Designing a small binder for a Bacillales endonuclease domain protein

The target is a PD(D/E)XK endonuclease domain-containing protein from Bacillales, or possibly one domain of it: MAHETTIKGGCSELRVALALLNLGWEVASSFIPEVYDLVARDPINKQWYTIQVKTIRIRHDRDDALVVRATKGNGEAYTSEDCDYIAGVEGDRVYMFECNGQREYWATETSASQRWIELTAVTNNEDNETEEIKHG

The starting design is an 89-residue minibinder: MSKELRPIAQKLYVASRYLNAEYKKKVRKLLEEAGAIKDDDEVAEKLEEVINAYFEYFEAVPESERVEKLRRKVEEIREMLEEFKRRRQ

Modelled complex:
């Protein structure tokens, strides 16, 4: 039986991969372990980018702020040389943003969709609304 | 496409999931064209075309809470693009 933290990490990576695939990205992983978790091809410019997956922590002592801690095992921050993007997972929600060398990335519940790229739809049922074009 | 414009383009791409099939295809095609452009001023002009396509959609479809939320999101993204353009002036 896999360790609980290993399973949670794998689930987070799968959630990011699913969100990217649903947006038309191509997704791969490295054959051997690397500093990043995923490699994905941006549908806009067809370039491959490296992505590190992290969980989002909720700081209840700081007005429920959303925090992504982007440090390596040695305590140093991930830099743009380590990965292109950080993807943060909170439950079923997935956000993504550029890796800029910060140790932590902060947002409010409201500002997360403004500051970060929200990869998951707000509600899946809204994606199936009737498509109509009004006539002028 | 620069690191400053890439998040703007990505936000427009992500938002396109809420468009109908016709406008989704139009917006995504314009974004792919932007992705092939090297000059940032030309990318910004192409992204303005994307935003214009969103506003064409808003004029073409009935009002709803969903459409209003999308409009507000696109307006936020437009402000990001305008700020980028102002910094380059």
């Amino acid at each position: 039986m896999a360790h609980e933290t290993t399973i949670k990490g794998g689930c987070s990576e799968l959630r990011v991969a699913l969100a990217l695939l649903n947006l038309g990205w191509e997704v791969a992983s490295s054959f051997i372990p690397e500093v990043y978790d995923l490699v994905a091809r941006d549908p806009i410019n067809k370039q491959w980018y490296t992505i590190q997956v992290k969980t989002i922590r909720i700081r209840h002592d700081r007005d429920d702020a959303l925090v992504v801690r982007a440090t390596k095992g040695n305590g140093e921050a991930y830099t743009s040389e380590d990965c292109d993007y950080i993807a943060g997972v909170e439950g079923d929600r997935v956000y993504m943003f550029e890796c800029n060398g910060q140790r932590e990335y902060w947002a409010t519940e409201t500002s997360a969709s403004q500051r970060w790229i929200e990869l998951t739809a707000v509600t899946n049922n809204e994606d199936n609304e009737t498509e109509e074009i009004k006539h002028g | 496409m620069s690191k400053e414009l890439r998040p703007i383009a990505q936000k427009l791409y992500v938002a396109s999931r809420y468009l109908n099939a016709e406008y989704k295809k139009k917006v995504r095609k314009l974004l792919e064209e932007a992705g092939a452009i090297k000059d940032d001023d030309e990318v910004a002009e192409k992204l303005e075309e994307v935003i214009n396509a969103y506003f064409e959609y808003f004029e073409a479809v009935p009002e709803s809470e969903r459409v209003e939320k999308l409009r507000r999101k696109v307006e936020e993204i437009r402000e990001m693009l305008e700020e980028f353009k102002r910094r380059r002036q």

The site mixes nonpolar target residues (Leu23, Pro43, Ile44, Ile117, Ala121) with charged ones (Asp42, Lys46, Glu98) and exposed backbone around Ser113. The binder meets it mainly through its first helix. All structures and outcomes here are computed predictions, unverified by experiment.

Each round edits the current lead, the best design so far, and edits carry forward only if they improve on it. Edited residues always belong to the binder.

Problem: True or false: Gln10 to Arg with Glu32 to Phe weakens binding?

Solution: True, predicted binding is far weaker. Gln10 hydrogen-bonds to target Asp42 and rests against Ile44 and Ile117. Arg forms a salt bridge with Asp42 but leaves the isoleucines for target Trp25 and Tyr85. Phe32 touches target Lys46 without Glu's salt bridge, and binder Arg6 loses its bonds to target Tyr49 and Glu98. Either edit could be responsible.

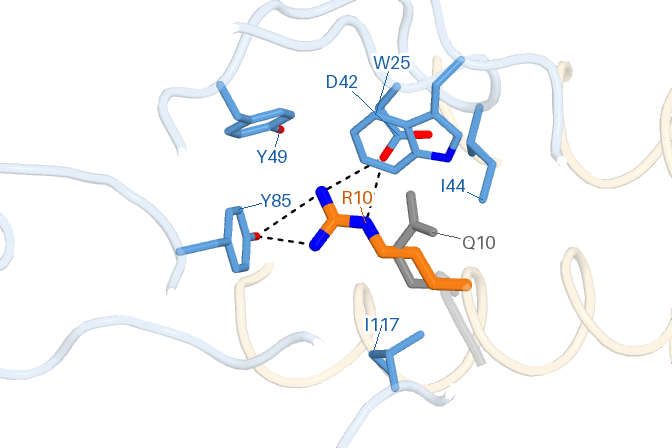
Gln10 to Arg, with the old side chain gray, the new one orange, and target residues including Asp42 and Tyr85 blue. These views use one predicted model apiece and draw its polar contacts as dashes; the text follows the consensus of the predictions, so the two can differ.

Problem: Is the variant with Met1 to Ile and Ala60 to Trp a poorer binder than the current lead?

Solution: Yes, it is predicted to be much poorer. Met1 only grazes target Ile44, and Ala60 and both replacements make no lasting contact. The binder adopts a different pose, which these contacts do not explain.

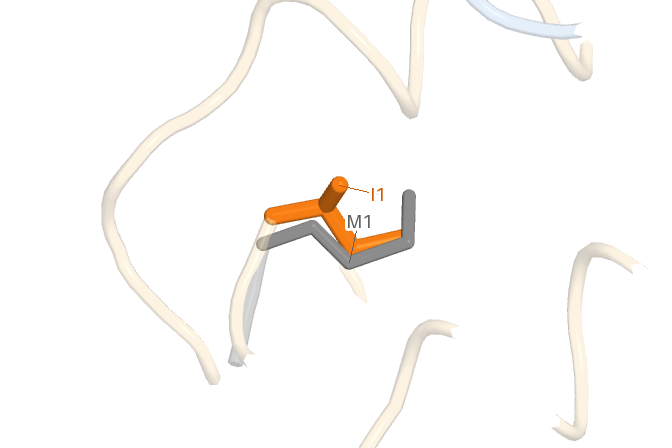
Met1 to Ile, with the old binder laid onto the new pose and no target residue close enough to draw.

Problem: Is Arg6 to Pro with Gln10 to Gly an upgrade?

Solution: No, it is a large predicted downgrade, and the binder cannot be placed reliably. The edits remove the side chains that engage target Tyr49, Glu98 and Asp42. Proline and glycine also tend to destabilise helices, so the first helix itself may suffer.

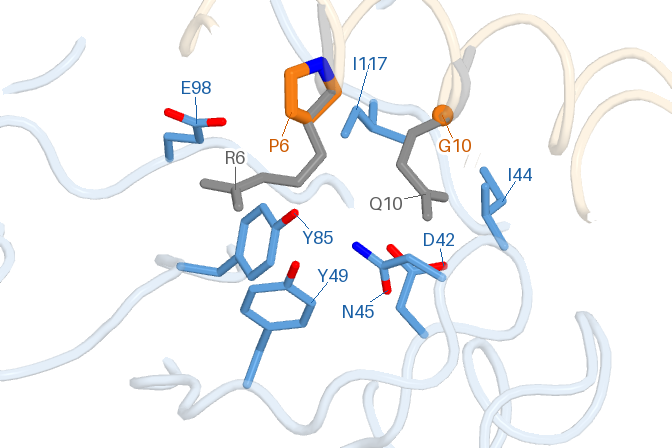
Arg6 to Pro and Gln10 to Gly, laid onto the earlier pose beside target Asp42, Tyr49 and Glu98.

Problem: Which way does affinity move with Lys3 to Asn and Arg66 to Asn?

Solution: Sharply downward, in the prediction. Asn3 keeps Lys3's contact with target Glu98 and adds a hydrogen bond, while position 66 moves from target Glu126 to Ile133. The pose shifts. Despite new contacts elsewhere, binder Lys11 loses its hydrogen bonds to the backbone of target Gln114 and Trp116, which may be part of the cost.

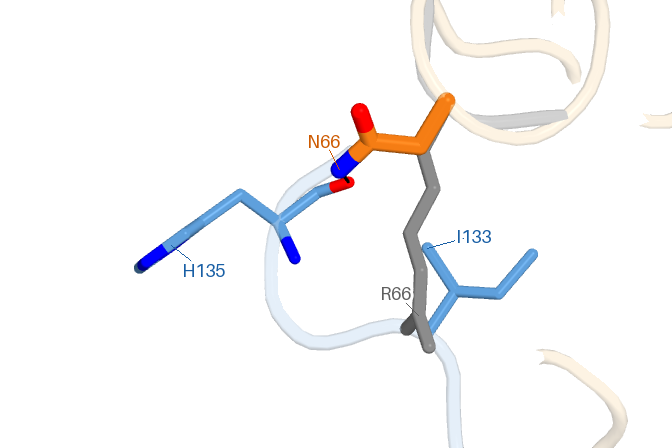
Arg66 to Asn near target Ile133 and His135, with the old binder laid onto the new pose.

Problem: Does Gln10 to Lys favour or disfavour binding?

Solution: It disfavours predicted binding. Like Arg, Lys forms a salt bridge with target Asp42 and reaches Trp25 and Tyr85, and again binder Arg6 loses its hydrogen bond to target Tyr49. A second positive charge one helical turn from Arg6 may unsettle that neighbour.

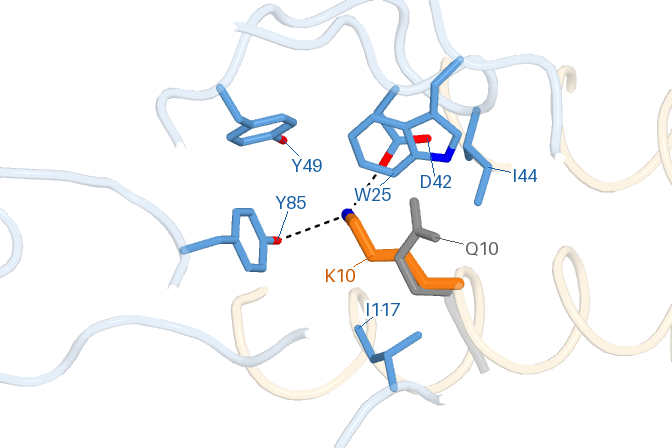
Gln10 to Lys among target Trp25, Asp42, Tyr49 and Tyr85.

Problem: In deciding what to keep, should we expect Tyr18 to Phe to bind worse than the current lead?

Solution: No, it is expected to bind better, and it becomes the current lead. Losing the hydroxyl removes a hydrogen bond to the backbone of target Val122, but the ring stays against Ala121 and adds Thr123. Binder Gln10 trades contact with target Ile44 for a hydrogen bond to Tyr85, and binder Lys11 settles against target Ile117. This patch seems to suit a nonpolar ring.

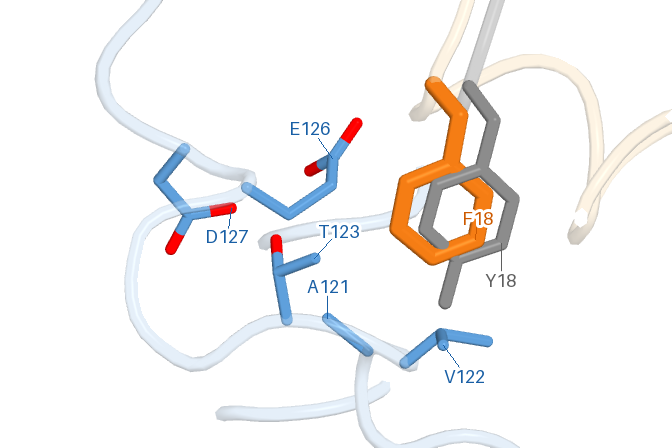
Tyr18 to Phe beside target Ala121, Val122 and Thr123.

Problem: True or false: Arg28 to Tyr makes a weaker binder?

Solution: True, modelled binding is far weaker. Neither side chain at this second-helix position holds onto the target, and binder Tyr13 even gains contacts with target Leu23. The contacts leave the drop unexplained.

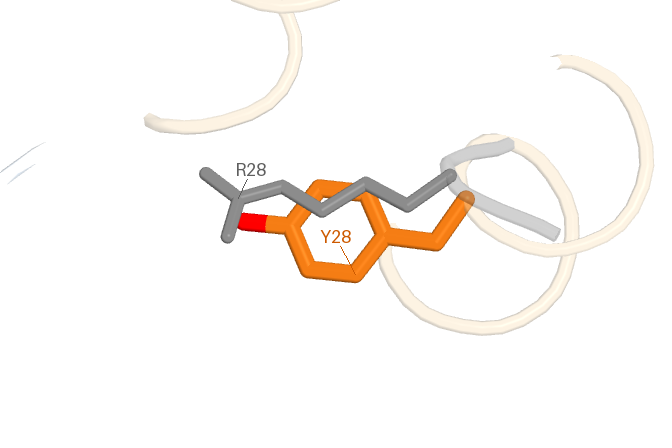
Arg28 to Tyr, with no target residue close enough to draw.

Problem: Do Arg17 to Lys and Lys73 to Gln give a poorer binder than the current lead?

Solution: Yes, a much poorer one by prediction. Arg17 lies against target Leu23 and Ala121, bonds to the Leu119 backbone and pairs with Asp127, whereas Lys only brushes the surface. In the fourth helix, Gln73 drops Lys73's hydrogen bond to the backbone of target Ser113. The two losses cannot be separated.

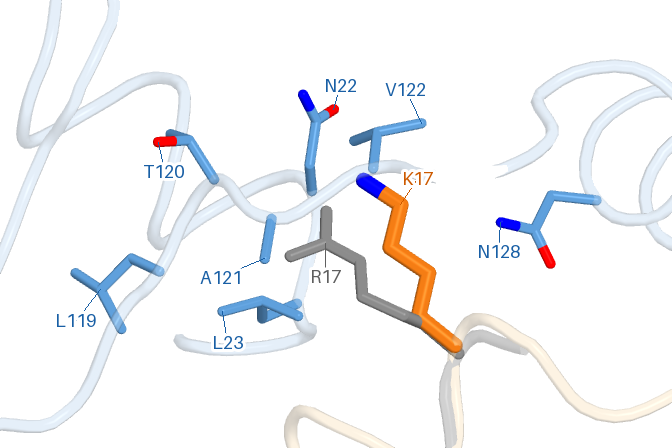
Arg17 to Lys near target Leu23, Leu119 and Ala121.

Problem: Is Asn20 to Lys with Lys24 to His an upgrade?

Solution: No, it is a steep computed downgrade. Loop position 20, previously free, now reaches target Glu131 and Ile133, while position 24 loses faint contact with target Glu126 and Glu129. The shifted pose adds contacts near the target's C-terminus but breaks binder Glu32's salt bridge to target Lys46. Extra contacts need not make a better design.

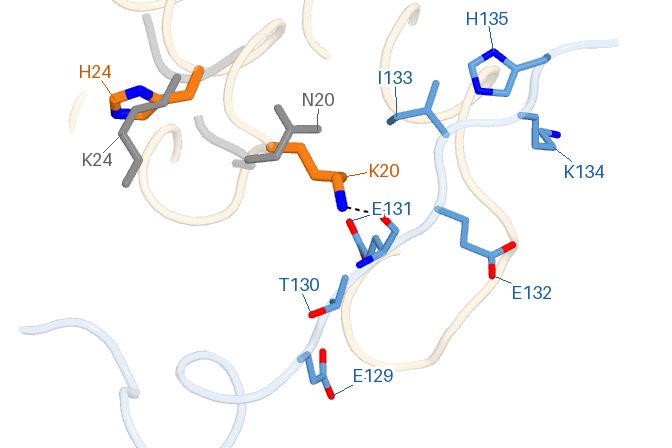
Asn20 to Lys and Lys24 to His near target Glu129, Glu131 and Ile133.

Problem: Where does affinity go with Glu32 to Ile?

Solution: Predicted affinity stays about level, so Glu remains. Ile gives up the salt bridge to target Lys46 and only skims Pro43, Ile44 and Lys46 as the pose shifts. That bridge appears dispensable, which casts more suspicion on Arg10 in the first round.

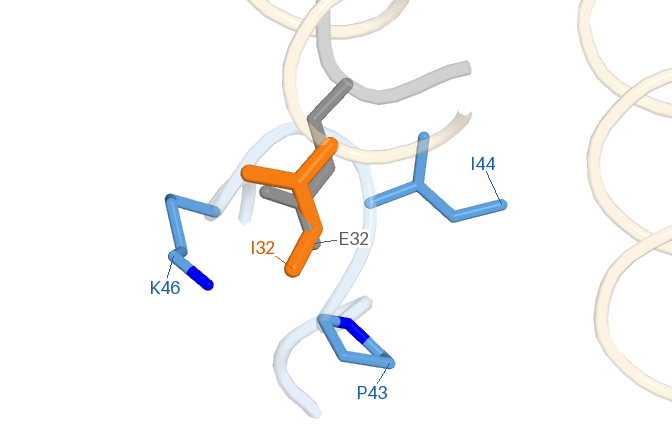
Glu32 to Ile beside target Pro43, Ile44 and Lys46.

Problem: Do Val14 to Leu and Ala60 to Met favour or disfavour binding?

Solution: They strongly disfavour modelled binding. Leu14 keeps Val's contact with target Leu23 and adds Leu119, position 60 stays off the target, and binder Glu32's salt bridge disappears. Extra bulk might disturb either the interface at 14 or the binder's third helix at 60.

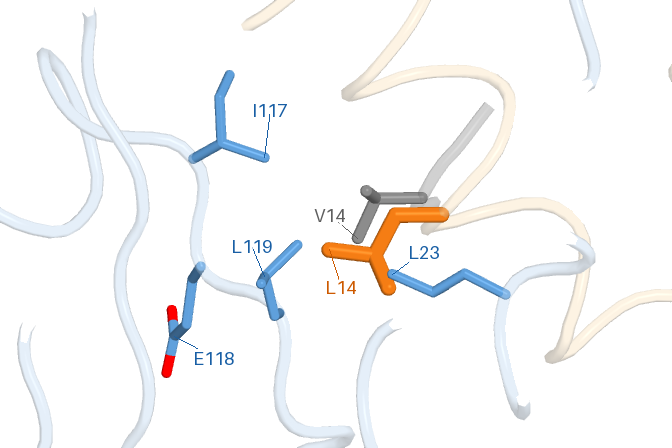
Val14 to Leu beside target Leu23 and Leu119.

Problem: Should we expect Ala21 to Thr to bind worse than the current lead?

Solution: No, expected binding is about the same, and the edit is not kept. Ala21, in the second helix, has no stable partner. Thr gains a hydrogen bond to target Glu129 as the pose shifts, but that may merely replace bonds to water.

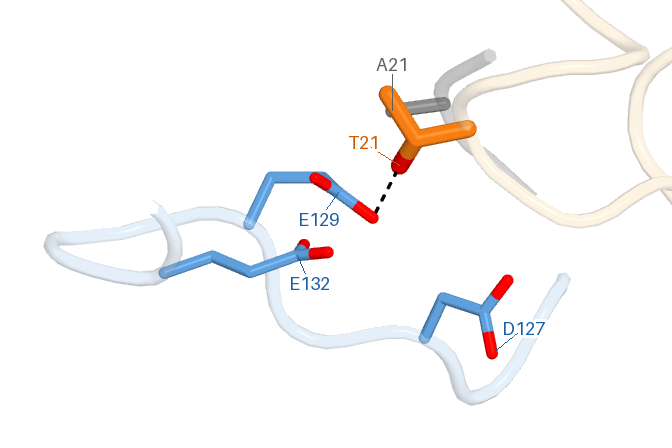
Ala21 to Thr near target Asp127, Glu129 and Glu132.

Problem: True or false: Arg17 to Lys with Phe18 to Arg weakens binding?

Solution: True, computed binding is weaker. Lys17 touches target Leu23 and Val122 but lacks Arg's bonds to Leu119 and Asp127. Arg18 bonds to the backbone of target Ala121 and touches Val122, replacing the ring's packing against Ala121 and Thr123. A charge may suit this patch poorly, though neither edit is isolated.

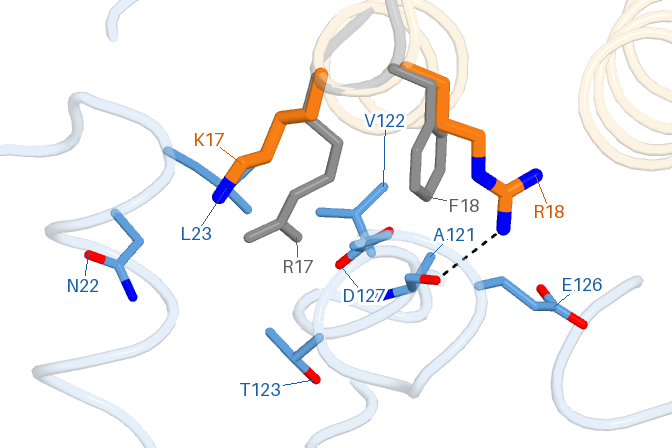
Arg17 to Lys and Phe18 to Arg near target Leu23, Ala121 and Val122.

Problem: Is the variant with Arg17 to Thr and Arg66 to Glu a poorer binder than the current lead?

Solution: No, it is predicted to be better, and both edits carry forward. Thr17 gives up Arg's network and just grazes target Leu23, while position 66 has no lasting contact in either design. The contacts do not explain the gain, and neither edit alone can take the credit.

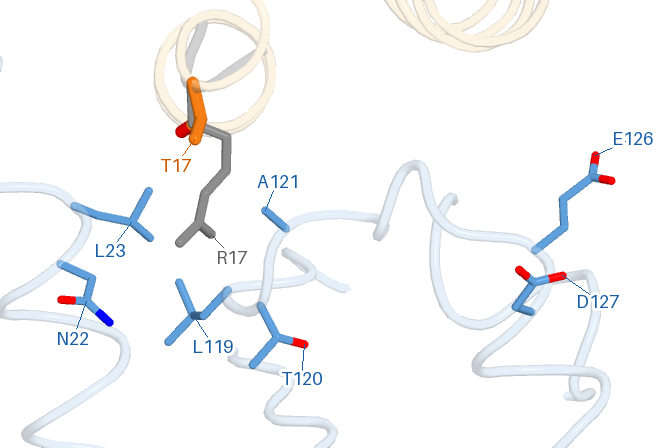
Arg17 to Thr near target Leu23, Leu119 and Asp127.

Problem: Is Ser16 to Phe with Arg28 to Tyr an upgrade?

Solution: No, it is a large modelled downgrade. Neither original residue engages the target, nor does Phe16, and Tyr28 only brushes target Pro43 and Lys46 in a shifted pose. Tyr28 is a plausible cause, since it also fares badly alone.

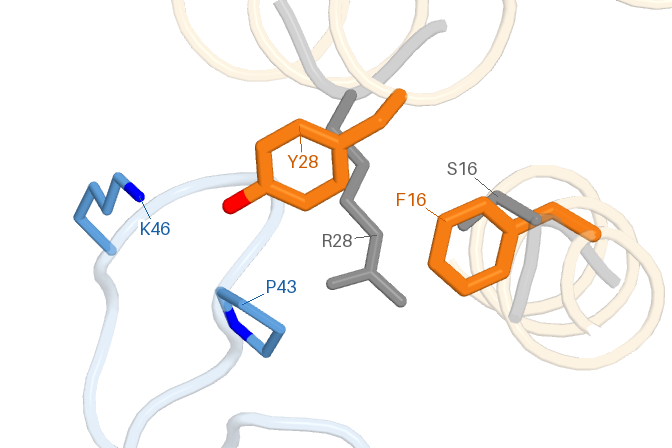
Arg28 to Tyr and Ser16 to Phe, with target Pro43 and Lys46.

Problem: Which way does affinity move with Val14 to Asn and Lys69 to Asn?

Solution: Predicted affinity falls a long way. Asn14 still meets target Leu23 and adds Val122 and a bond to the Glu118 backbone, while position 69 stays clear of the target. But the pose shifts, binder Arg6 leaves target Tyr49 and Tyr85, and binder Gln10 loses its bond to target Asp42. A polar amide may sit poorly beside that leucine.

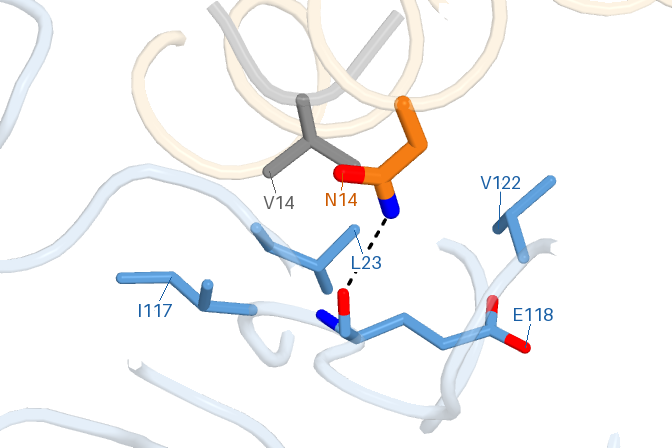
Val14 to Asn beside target Leu23, Glu118 and Val122.

The best design combines Tyr18 to Phe, Arg17 to Thr and Arg66 to Glu, and is predicted to bind far better than the start, with a confidently modelled interface: MSKELRPIAQKLYVASTFLNAEYKKKVRKLLEEAGAIKDDDEVAEKLEEVINAYFEYFEAVPESEEVEKLRRKVEEIREMLEEFKRRRQ

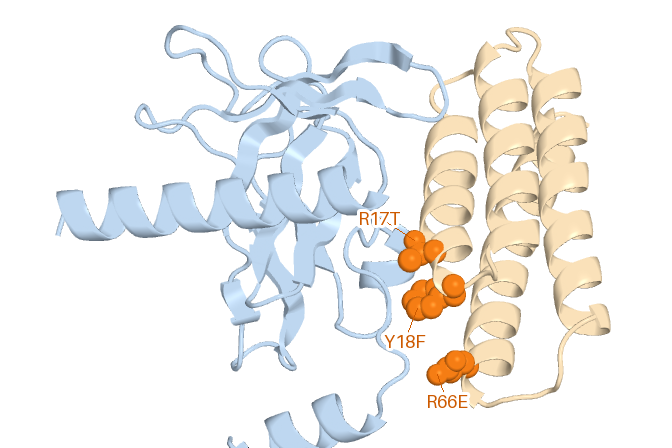
The final complex, with the target pale blue, the binder pale orange and the changed side chains as orange spheres.

The predictions favour an interface carried by the binder's first helix. At its polar end, Lys3 pairs with target Glu98, Arg6 meets target Tyr49 and Tyr85, a neutral Gln10 bonds to target Asp42 and Tyr85, and Lys11 grips the backbone of target Ser113, Gln114 and Trp116. Further along, packing takes over: aromatic Tyr13 against target Pro43 and Ile44, compact Val14 against target Leu23, and nonpolar Phe18 against target Ala121 and Val122. Lys11 and Tyr13 are never edited, so their value is inferred from contacts alone.

Elsewhere on the binder, Thr17 and Glu66 are favoured as a pair, and Glu32's salt bridge looks optional. The predictions argue against a positive charge at 10 and Tyr at 28. With less certainty, because the edits come in pairs, they also discourage helix breakers at 6 and 10, a larger or polar residue at 14, Lys at 17, Arg at 18 and bulk at 60.